# Side-chain replacements in an antibody Fv modelled against Immunity protein 51

The chosen site on Immunity protein 51 posed a mixed chemical problem. Its strands and loops presented acidic and basic side chains, hydrophobic surface and exposed backbone, and a binder covering them had to compensate for the water it displaced from the polar groups.

Target sequence: MAHPDDFSALEPVRFVAGITASSIIYSPGGPEYHGHSSVLDAHGIEGSGYDFTGALQAVLTDRSPESMSAVGFDPEAGMVSVYGNDTDALLVAAKELHTLIVDAAALDAALHRAAELGFED

Starting antibody Fv: VH: QVQLVQSGAEVKKPGSSVKVSCKASGGSLSRTLINWVRQAPGQGLEWMGGIILSKGTTNYAQKFQGRVTITADKSTSTAYMELSSLRSEDTAVYYCARSRINIGGYLYGMRVWGQGTTVTVSS VL: QSVLTQPPSASGTPGQRVTISCSGSSSNIGDYGINWYQQLPGTAPKLLIYDNDFRPSGVPDRFSGSKSGTSASLAISGLQSEDEADYYCAAFDESNLRWVFGGGIKLTVL

Structure prediction before any mutation:
């Protein structure tokens, strides 16, 4: 079972505990954003919370369908938010999201895949 | 994406009431807590109360209990703050500000603020 | 009703690092941690930090937050003249379901 400390290496992805469920969150637009600008431009998107959520859903559908089914998604333009009570599934999602944040080639592939699967914003 | 637009400045006499509106555009009603925060000239920020737009649930600061009424109109995504029995000490800028509430109950800080509404109470 | 304590003022020079403090108690700092707000003259407050150390999008990384026990700090590195502002800490008091602001601190950039 994942512990909150398991998320600490995944900055800027953050684990937060709620009353009835926990979440991982990410607010796009920090320093990592500059490394993605050419990928975002190529896809015609702004890199919103919706855009990253679609990419994450595509990766989870292909690589971790059990985790995909175990979590919920509640984004807004300025935030990715993935919620649930299965902390192992949240950790899988957090690791995949972290990869999308730090690896522009991974993000590019995931955005392409999201369009194929219908997760695009 | 979320924006908060407040009603215009007011000049009021002592003993009267003021009602300030705050229209939220963008964002989810069920994820929106509208807070009311005031600031008297040269003073700090003071939380007055708040309302969850989708449910109408309110909480008030002890200091304002009995004088403040916060309401919402879900159909227009607008919150209202009414302060009664006005005194000169109520002269302030009144802000509305949005806190997001996650599914699961995590409460965020106030990321989106209205432009402020100046209320002047003078005889 | 506020029990978040801040010094009334601080100062620094351009390029330096400054640290702004906030002291609270376990009764008024809950699971949502400390938030920090910047207020430039004549403007609405702006959220700089939430949950002790998280920066919303658009906040430069030279702003950082930390918390130890019931004491919190906002650090500003590479100080710039536009950082001259009032800074407020805040927390949500879960016992009373109310936000609490500190008294604010005026930062002067010399």
């Amino acid at each position: 079972m994942a512990h909150p400390d398991d998320f600490s290496a995944l900055e800027p992805v953050r684990f937060v505990a709620g009353i009835t469920a926990s979440s991982i969150i990410y607010s796009p637009g920090g320093p990592e954003y500059h490394g993605h600008s050419s990928v975002l431009d190529a896809h015609g998107i702004e890199g919103s919370g919706y855009d990253f959520t679609g990419a994450l859903q595509a990766v989870l559908t292909d690589r971790s369908p059990e985790s995909m089914s175990a979590v919920g998604f509640d984004p807004e333009a300025g935030m990715v938010s993935v919620y649930g009570n299965d902390t192992d599934a949240l950790l899988v999602a957090a690791k995949e999201l972290h990869t999308l944040i730090v690896d522009a080639a991974a993000l590019d592939a995931a955005l392409h895949r999201a369009a194929e699967l219908g997760f695009e914003d | 994406q979320v924006q908060l637009v407040q009603s215009g400045a007011e000049v009021k006499k002592p003993g009267s009431s003021v009602k300030v509106s705050c229209k939220a555009s963008g964002g989810s009603l069920s994820r929106t807590l509208i807070n009311w925060v005031r600031q008297a000239p040269g003073q700090g920020l003071e939380w007055m109360g708040g309302i969850i737009l989708s449910k109408g649930t309110t909480n008030y600061a002890q200091k304002f209990q009995g004088r403040v009424t916060i309401t919402a109109d879900k159909s227009t995504s607008t919150a209202y703050m009414e302060l009664s029995s006005l005194r000169s000490e109520d002269t302030a800028v009144y802000y509305c500000a949005r806190s997001r509430i996650n599914i699961g109950g995590y409460l965020y800080g106030m990321r989106v603020w209205g432009q402020g509404t100046t209320v002047t109470v003078s005889s | 009703q506020s029990v978040l304590t801040q010094p009334p003022s601080a100062s620094g020079t351009p390029g330096q690092r400054v640290t702004i403090s906030c002291s609270g108690s376990s009764s008024n700092i809950g699971d949502y941690g400390i938030n920090w707000y910047q207020q430039l003259p004549g403007t609405a407050p702006k959220l700089l930090i939430y949950d002790n150390d998280f920066r919303p999008s658009g906040v430069p990384d030279r702003f950082s937050g930390s918390k130890s026990g019931t004491s919190a700090s906002l650090a500003i590195s590479g100080l710039q003249s536009e950082d001259e502002a009032d800074y407020y800490c805040a927390a949500f008091d879960e016992s009373n379901l109310r936000w609490v602001f500190g008294g604010g601190i005026k930062l002067t950039v010399l």

Every structure and binding outcome described here was computed rather than measured. Residues were numbered sequentially along each chain, not by an antibody convention. Each variant was made from, and compared with, the best design so far, called the baseline.

## Heavy-chain Arg100 to Asn and light-chain Phe54 to Gln

In the variant combining heavy-chain Arg100 to Asn with light-chain Phe54 to Gln, predicted binding was far weaker than in the baseline. The arginine, in CDR-H3, had formed salt bridges with target Asp74 and Glu76, while the phenylalanine, in CDR-L2, had rested against target Arg14 and Ile25. The variant could not be placed reliably on the target, and the loss could not be assigned to either replacement.

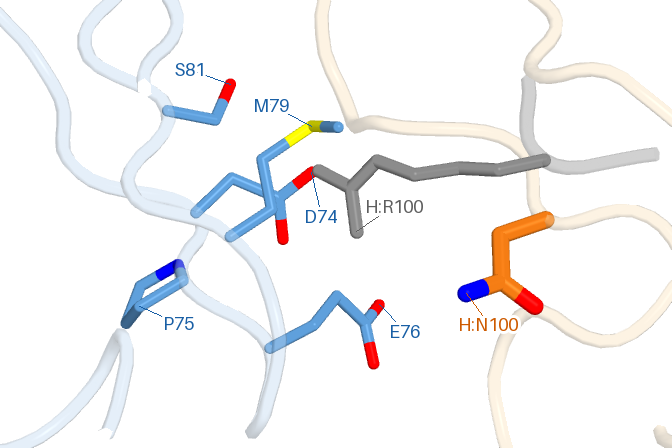
Heavy-chain Arg100 (gray) to Asn (orange), with target Asp74, Pro75 and Glu76 among the residues in blue. Each close-up shows one of several predicted models, with close polar atoms joined by dashes; the description keeps to bonds found in a majority of the models.

## Heavy-chain Arg100 to Phe

All told, the heavy-chain Arg100 to Phe variant was predicted to bind more weakly. The ring still touched target Glu76, but the salt bridges and a hydrogen bond to the target Asp74 backbone were gone, as was the contact of heavy-chain Gln1 with target Ala77. New backbone hydrogen bonds from heavy-chain Ile103 and Gly104 did not compensate, suggesting that this acidic loop favored a positively charged partner.

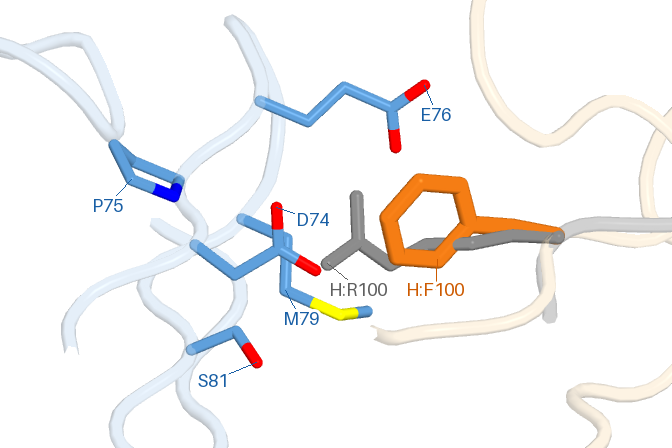
Heavy-chain Arg100 to Phe, with target Asp74, Pro75 and Glu76.

## Heavy-chain Ile103 to Gly and light-chain Phe54 to Tyr

By the model's reckoning, the variant with heavy-chain Ile103 to Gly and light-chain Phe54 to Tyr was a stronger binder than the baseline. In CDR-H3, the isoleucine's contacts with target Asp74 and Tyr83 gave way to a hydrogen bond from the glycine backbone to Asp74. Heavy-chain Gly104 and Gly105 gained backbone hydrogen bonds along target Ile19 to Ala21, although heavy-chain Gln1 left target Ala77.

The tyrosine lay against target Arg14 and Ser27 and hydrogen-bonded to the backbone of Pro12 and Ser27, which a phenylalanine side chain cannot do. Either a more pliable loop or the added hydroxyl might have explained the gain. Both replacements were carried forward.

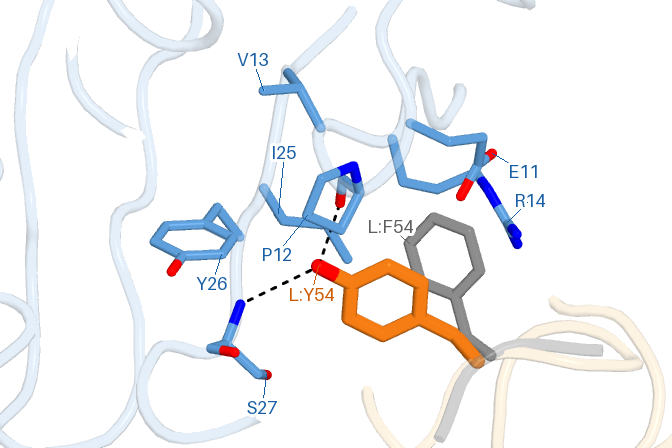
Light-chain Phe54 to Tyr, with target Pro12, Arg14, Ile25 and Ser27.

## Light-chain Tyr32 to Ile

For light-chain Tyr32 to Ile, the prediction in brief was no real change in binding. This CDR-L1 tyrosine had only grazed target Ala17 and Ile19, and isoleucine made no persistent contact, so there was apparently little to lose. The baseline kept tyrosine.

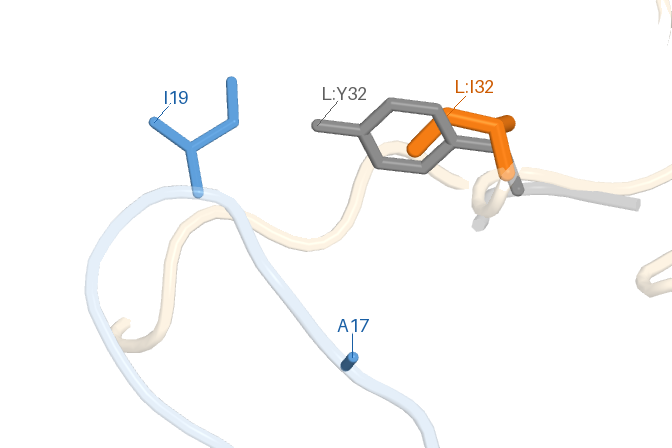
Light-chain Tyr32 to Ile, with target Ala17 and Ile19.

## Heavy-chain Gly104 to Ala

In the heavy-chain Gly104 to Ala variant, the modelled association with the target was stronger than in the baseline. Alanine preserved the glycine's backbone hydrogen bonds with target Ile19, Thr20 and Ala21 and added close contact with Ala21 and Ser22. Its methyl group probably filled a small space without disturbing the paired backbones. The replacement entered the baseline.

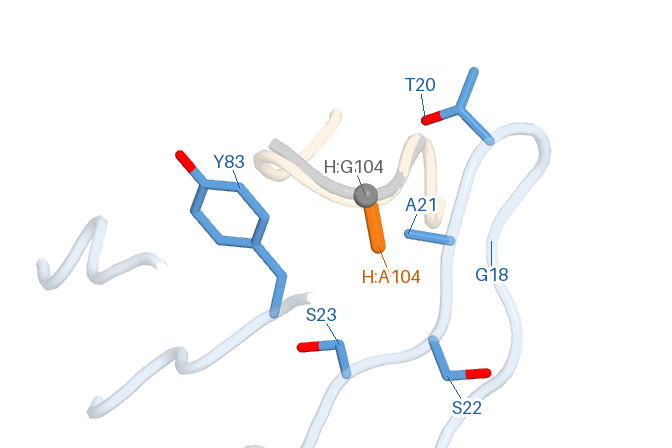
Heavy-chain Gly104 to Ala, with target Thr20, Ala21 and Ser22.

## Heavy-chain Ala104 to Asp

Overall, the heavy-chain Ala104 to Asp variant was computed to bind far more weakly. Alanine had fitted against target Ala21 and Ser22, whereas aspartate yielded no dependable bound structure. A carboxylate may have been too large for that space and too costly to strip of water.

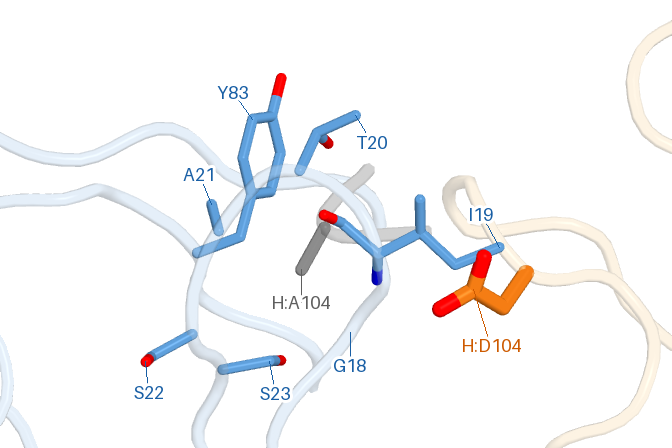
Heavy-chain Ala104 to Asp, superimposed on the earlier design's pose, with target Thr20, Ala21 and Ser22.

## Heavy-chain Gly105 to Ser

The model rated the heavy-chain Gly105 to Ser variant a much weaker binder than the baseline. The backbone of this CDR-H3 glycine had paired with that of target Ile19, but with serine the antibody's position became uncertain. The pairing perhaps required a conformation, or a closeness of approach, that only glycine allowed.

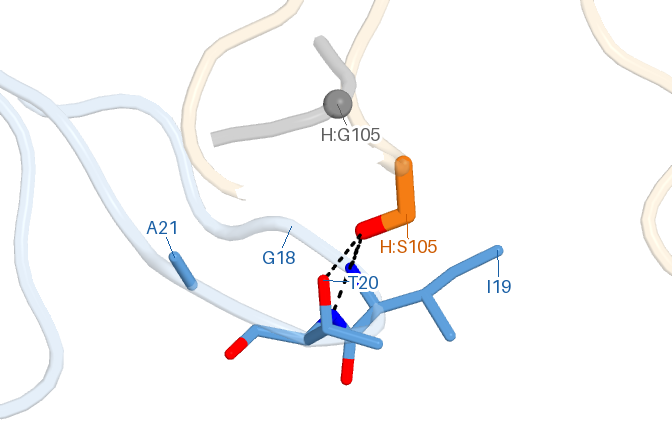
Heavy-chain Gly105 to Ser, with target Gly18, Ile19, Thr20 and Ala21.

## Heavy-chain Gly103 to Leu

In short, heavy-chain Gly103 to Leu was expected to worsen binding. Leucine kept the backbone hydrogen bond to target Asp74 and touched Asp74 and Tyr83, as the original isoleucine had, but neighboring heavy-chain Asn102 lost its hydrogen bond to target Ser81. Bulk here seemed to cost more in the fit of the loop than it returned in contact.

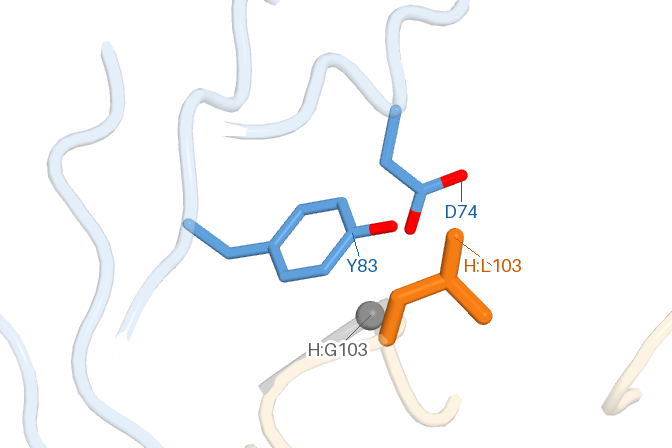
Heavy-chain Gly103 to Leu, with target Asp74 and Tyr83.

## Heavy-chain Ala104 to Tyr

In the heavy-chain Ala104 to Tyr variant, computed binding fell far below that of the baseline. No trustworthy arrangement of the complex emerged. Since a neutral ring fared poorly just as aspartate had, limited room beside target Ala21 and Ser22 was the simplest shared explanation.

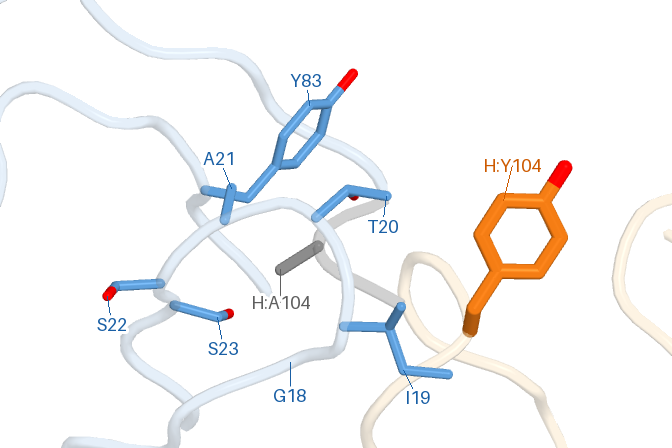
Heavy-chain Ala104 to Tyr, superimposed on the earlier design's pose, with target Ala21, Ser22 and Tyr83.

## Heavy-chain Gly105 to Leu and light-chain Tyr54 to Glu

Taken together, heavy-chain Gly105 to Leu and light-chain Tyr54 to Glu gave a variant predicted to bind far more weakly. The glycine had paired with target Ile19, and the tyrosine had engaged target Pro12, Arg14 and Ser27. The new complex was too uncertain for its contacts to be read. The earlier serine result made leucine a plausible cause, but its effect could not be separated from that of glutamate.

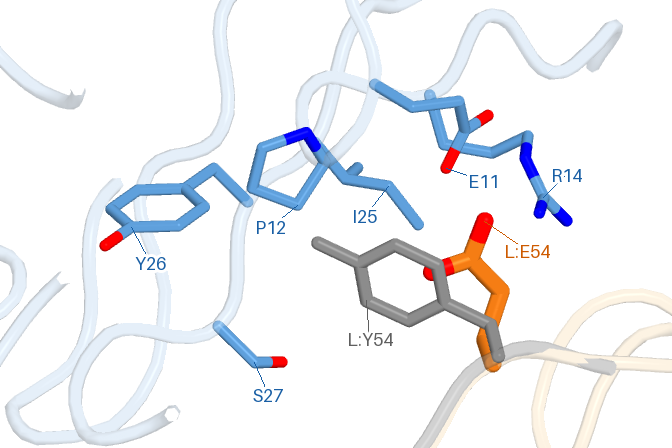
Light-chain Tyr54 to Glu, superimposed on the earlier design's pose, with target Pro12, Arg14 and Ser27.

## Light-chain Asp51 to Tyr

According to the model, the light-chain Asp51 to Tyr variant was a far weaker binder than the baseline. This CDR-L2 position exchanged a salt bridge and a backbone hydrogen bond with target Arg14 for contact with target Val16. Heavy-chain Gly105 also lost its bond to target Ile19. Added contacts of heavy-chain Arg100 with target Asp74, and of light-chain Tyr32 with target Ile19, appeared to be poor substitutes for those polar interactions.

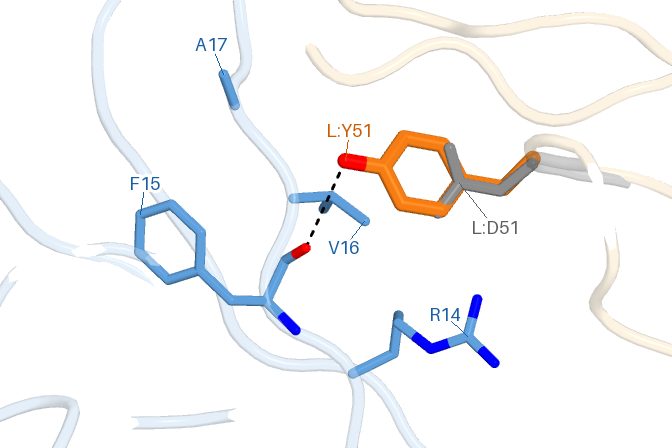
Light-chain Asp51 to Tyr, with target Arg14 and Val16.

## Heavy-chain Tyr108 to Phe

For heavy-chain Tyr108 to Phe, the prediction in brief was better binding. Either ring at this CDR-H3 position lay against target Ile25 and Met79, and the contact gained was elsewhere, between heavy-chain Arg100 and target Asp74. The contacts thus offered no clear explanation, although a ring without a hydroxyl may have better suited those hydrophobic neighbors. Phenylalanine was carried forward.

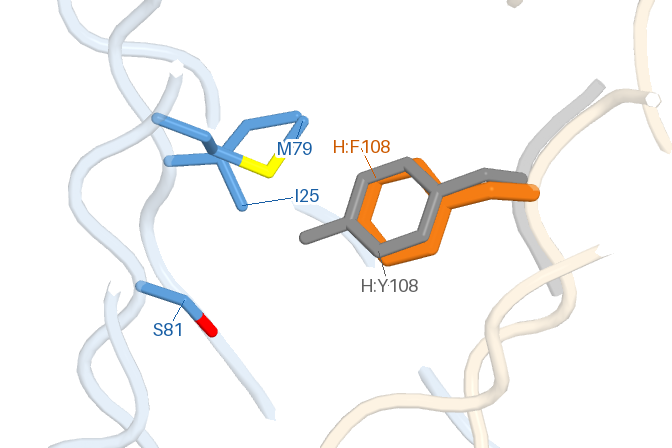
Heavy-chain Tyr108 to Phe, with target Ile25, Met79 and Ser81.

## Heavy-chain Arg100 to Phe and light-chain Tyr54 to Val

In the variant pairing heavy-chain Arg100 to Phe with light-chain Tyr54 to Val, predicted affinity was lower than in the baseline. Phenylalanine touched target Asp74 and Glu76 without the arginine's salt bridges or hydrogen bond. Valine lost the tyrosine's hydrogen bonds and scarcely reached target Arg14 and Ser27. Light-chain Tyr50 gained a hydrogen bond to target Ser27, while heavy-chain Gly105 lost its bond to target Ile19. Either replacement could have contributed to the decline.

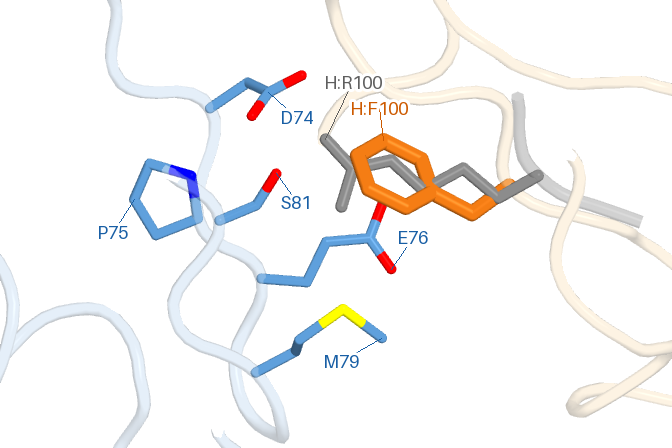
Heavy-chain Arg100 to Phe, with target Asp74, Glu76 and Met79.

## Light-chain Tyr54 to Ile

All told, the light-chain Tyr54 to Ile variant was modelled as binding more weakly. Isoleucine stayed against target Arg14 but lost contact with target Ser27 and the hydrogen bonds to the Pro12 and Ser27 backbone. Hydrophobic bulk apparently could not replace the reach of a ring tipped with a hydroxyl.

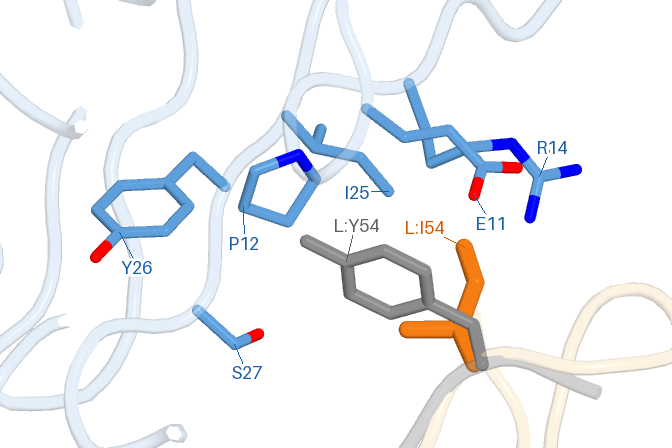
Light-chain Tyr54 to Ile, with target Pro12, Arg14 and Ser27.

## Heavy-chain Gly103 to Pro and light-chain Tyr54 to Phe

By the model's estimate, the variant with heavy-chain Gly103 to Pro and light-chain Tyr54 to Phe was a far weaker binder than the baseline. Proline touched target Asp74 and Tyr83 but, lacking an amide hydrogen, could not donate the backbone hydrogen bond to Asp74. Heavy-chain Asn102 again lost its bond to target Ser81. Phenylalanine contacted target Arg14, Ile25, Tyr26 and Ser27 without hydrogen bonding. Both replacements traded polar bonds for packing, and their separate costs remained unknown.

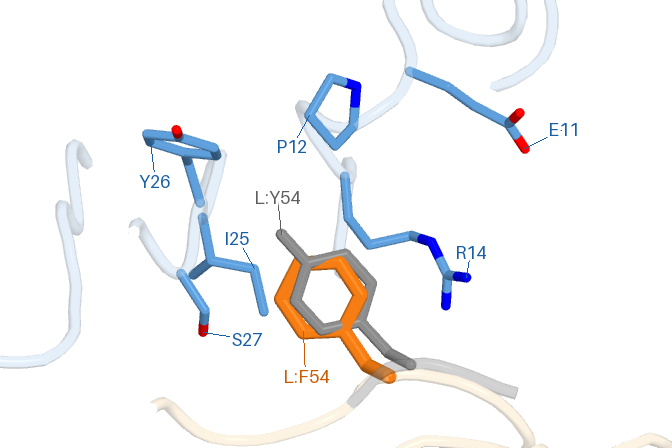
Light-chain Tyr54 to Phe, with target Arg14, Ile25, Tyr26 and Ser27.

## Light-chain Tyr54 to Val

Put briefly, light-chain Tyr54 to Val was expected to make binding much worse. Like isoleucine, valine retained only the contact with target Arg14, and a new hydrogen bond from light-chain Tyr50 to target Ser27 did not offset the loss. The contacts did not explain why valine alone suffered a larger setback than valine combined with heavy-chain Phe100.

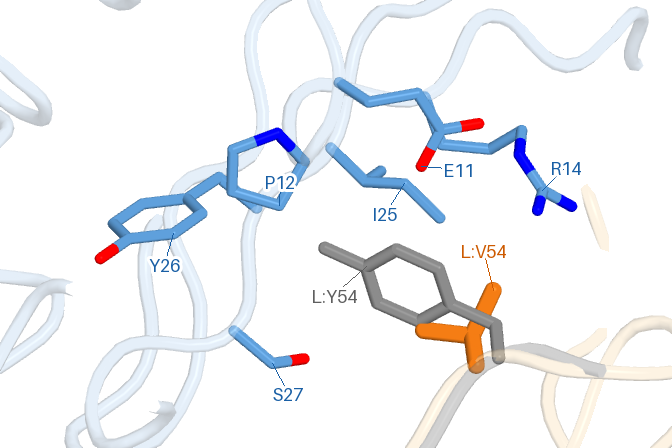
Light-chain Tyr54 to Val, with target Pro12, Arg14 and Ser27.

## Light-chain Asp53 to Glu

In the light-chain Asp53 to Glu variant, modelled binding was far weaker than in the baseline. The CDR-L2 aspartate had formed a salt bridge with target Arg14, whereas glutamate found no lasting partner despite its identical charge. Light-chain Tyr50 also parted from target Ile25, and light-chain Tyr54 lost its hydrogen bonds to target Pro12 and Ser27. The extra methylene group may therefore have unsettled the surrounding loop.

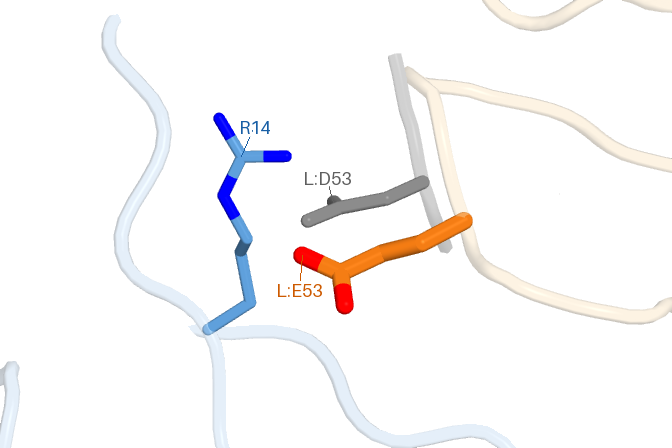
Light-chain Asp53 to Glu, with target Arg14.

## The design with heavy-chain Gly103, Ala104 and Phe108 and light-chain Tyr54

The best design combined heavy-chain Ile103 to Gly, Gly104 to Ala and Tyr108 to Phe with light-chain Phe54 to Tyr. It was predicted to bind far better than the starting antibody, and its interface was modelled with confidence.

Final sequence: VH: QVQLVQSGAEVKKPGSSVKVSCKASGGSLSRTLINWVRQAPGQGLEWMGGIILSKGTTNYAQKFQGRVTITADKSTSTAYMELSSLRSEDTAVYYCARSRINGAGYLFGMRVWGQGTTVTVSS VL: QSVLTQPPSASGTPGQRVTISCSGSSSNIGDYGINWYQQLPGTAPKLLIYDNDYRPSGVPDRFSGSKSGTSASLAISGLQSEDEADYYCAAFDESNLRWVFGGGIKLTVL

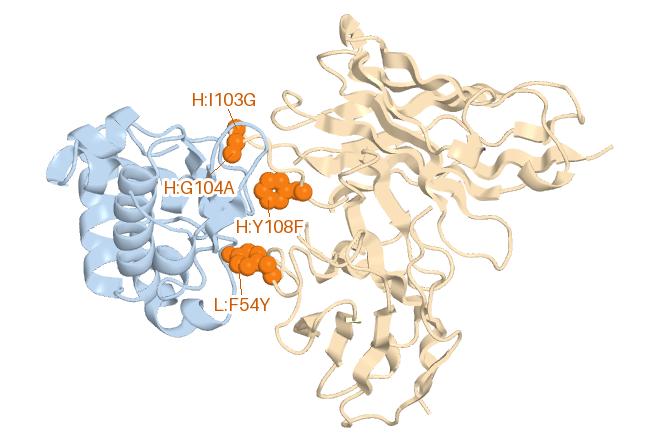
The final complex, with the target in pale blue, the antibody in pale orange and the side chains that differ from the start as orange spheres.

In the heavy chain, the predictions favored a compact CDR-H3 segment that bonded through its backbone, with glycine at 103, alanine at 104 and glycine at 105. They also favored arginine at 100, facing target Asp74 and Glu76, and phenylalanine at 108, against target Ile25 and Met79. Heavy-chain Arg31 and Arg98 supplied further salt bridges, Asn102 hydrogen bonds and Tyr106 hydrophobic contact, but none of these was varied.

In the light chain, the predictions favored short acidic side chains, Asp51 and Asp53, around target Arg14, together with a tyrosine at 54 able to reach the backbone of target Pro12 and Ser27. Light-chain position 32 tolerated isoleucine. The changes predicted to weaken binding, and so best avoided, were enlarging the compact heavy-chain segment, lengthening light-chain Asp53, and giving up salt bridges or hydrogen bonds to the target in return for hydrophobic contact.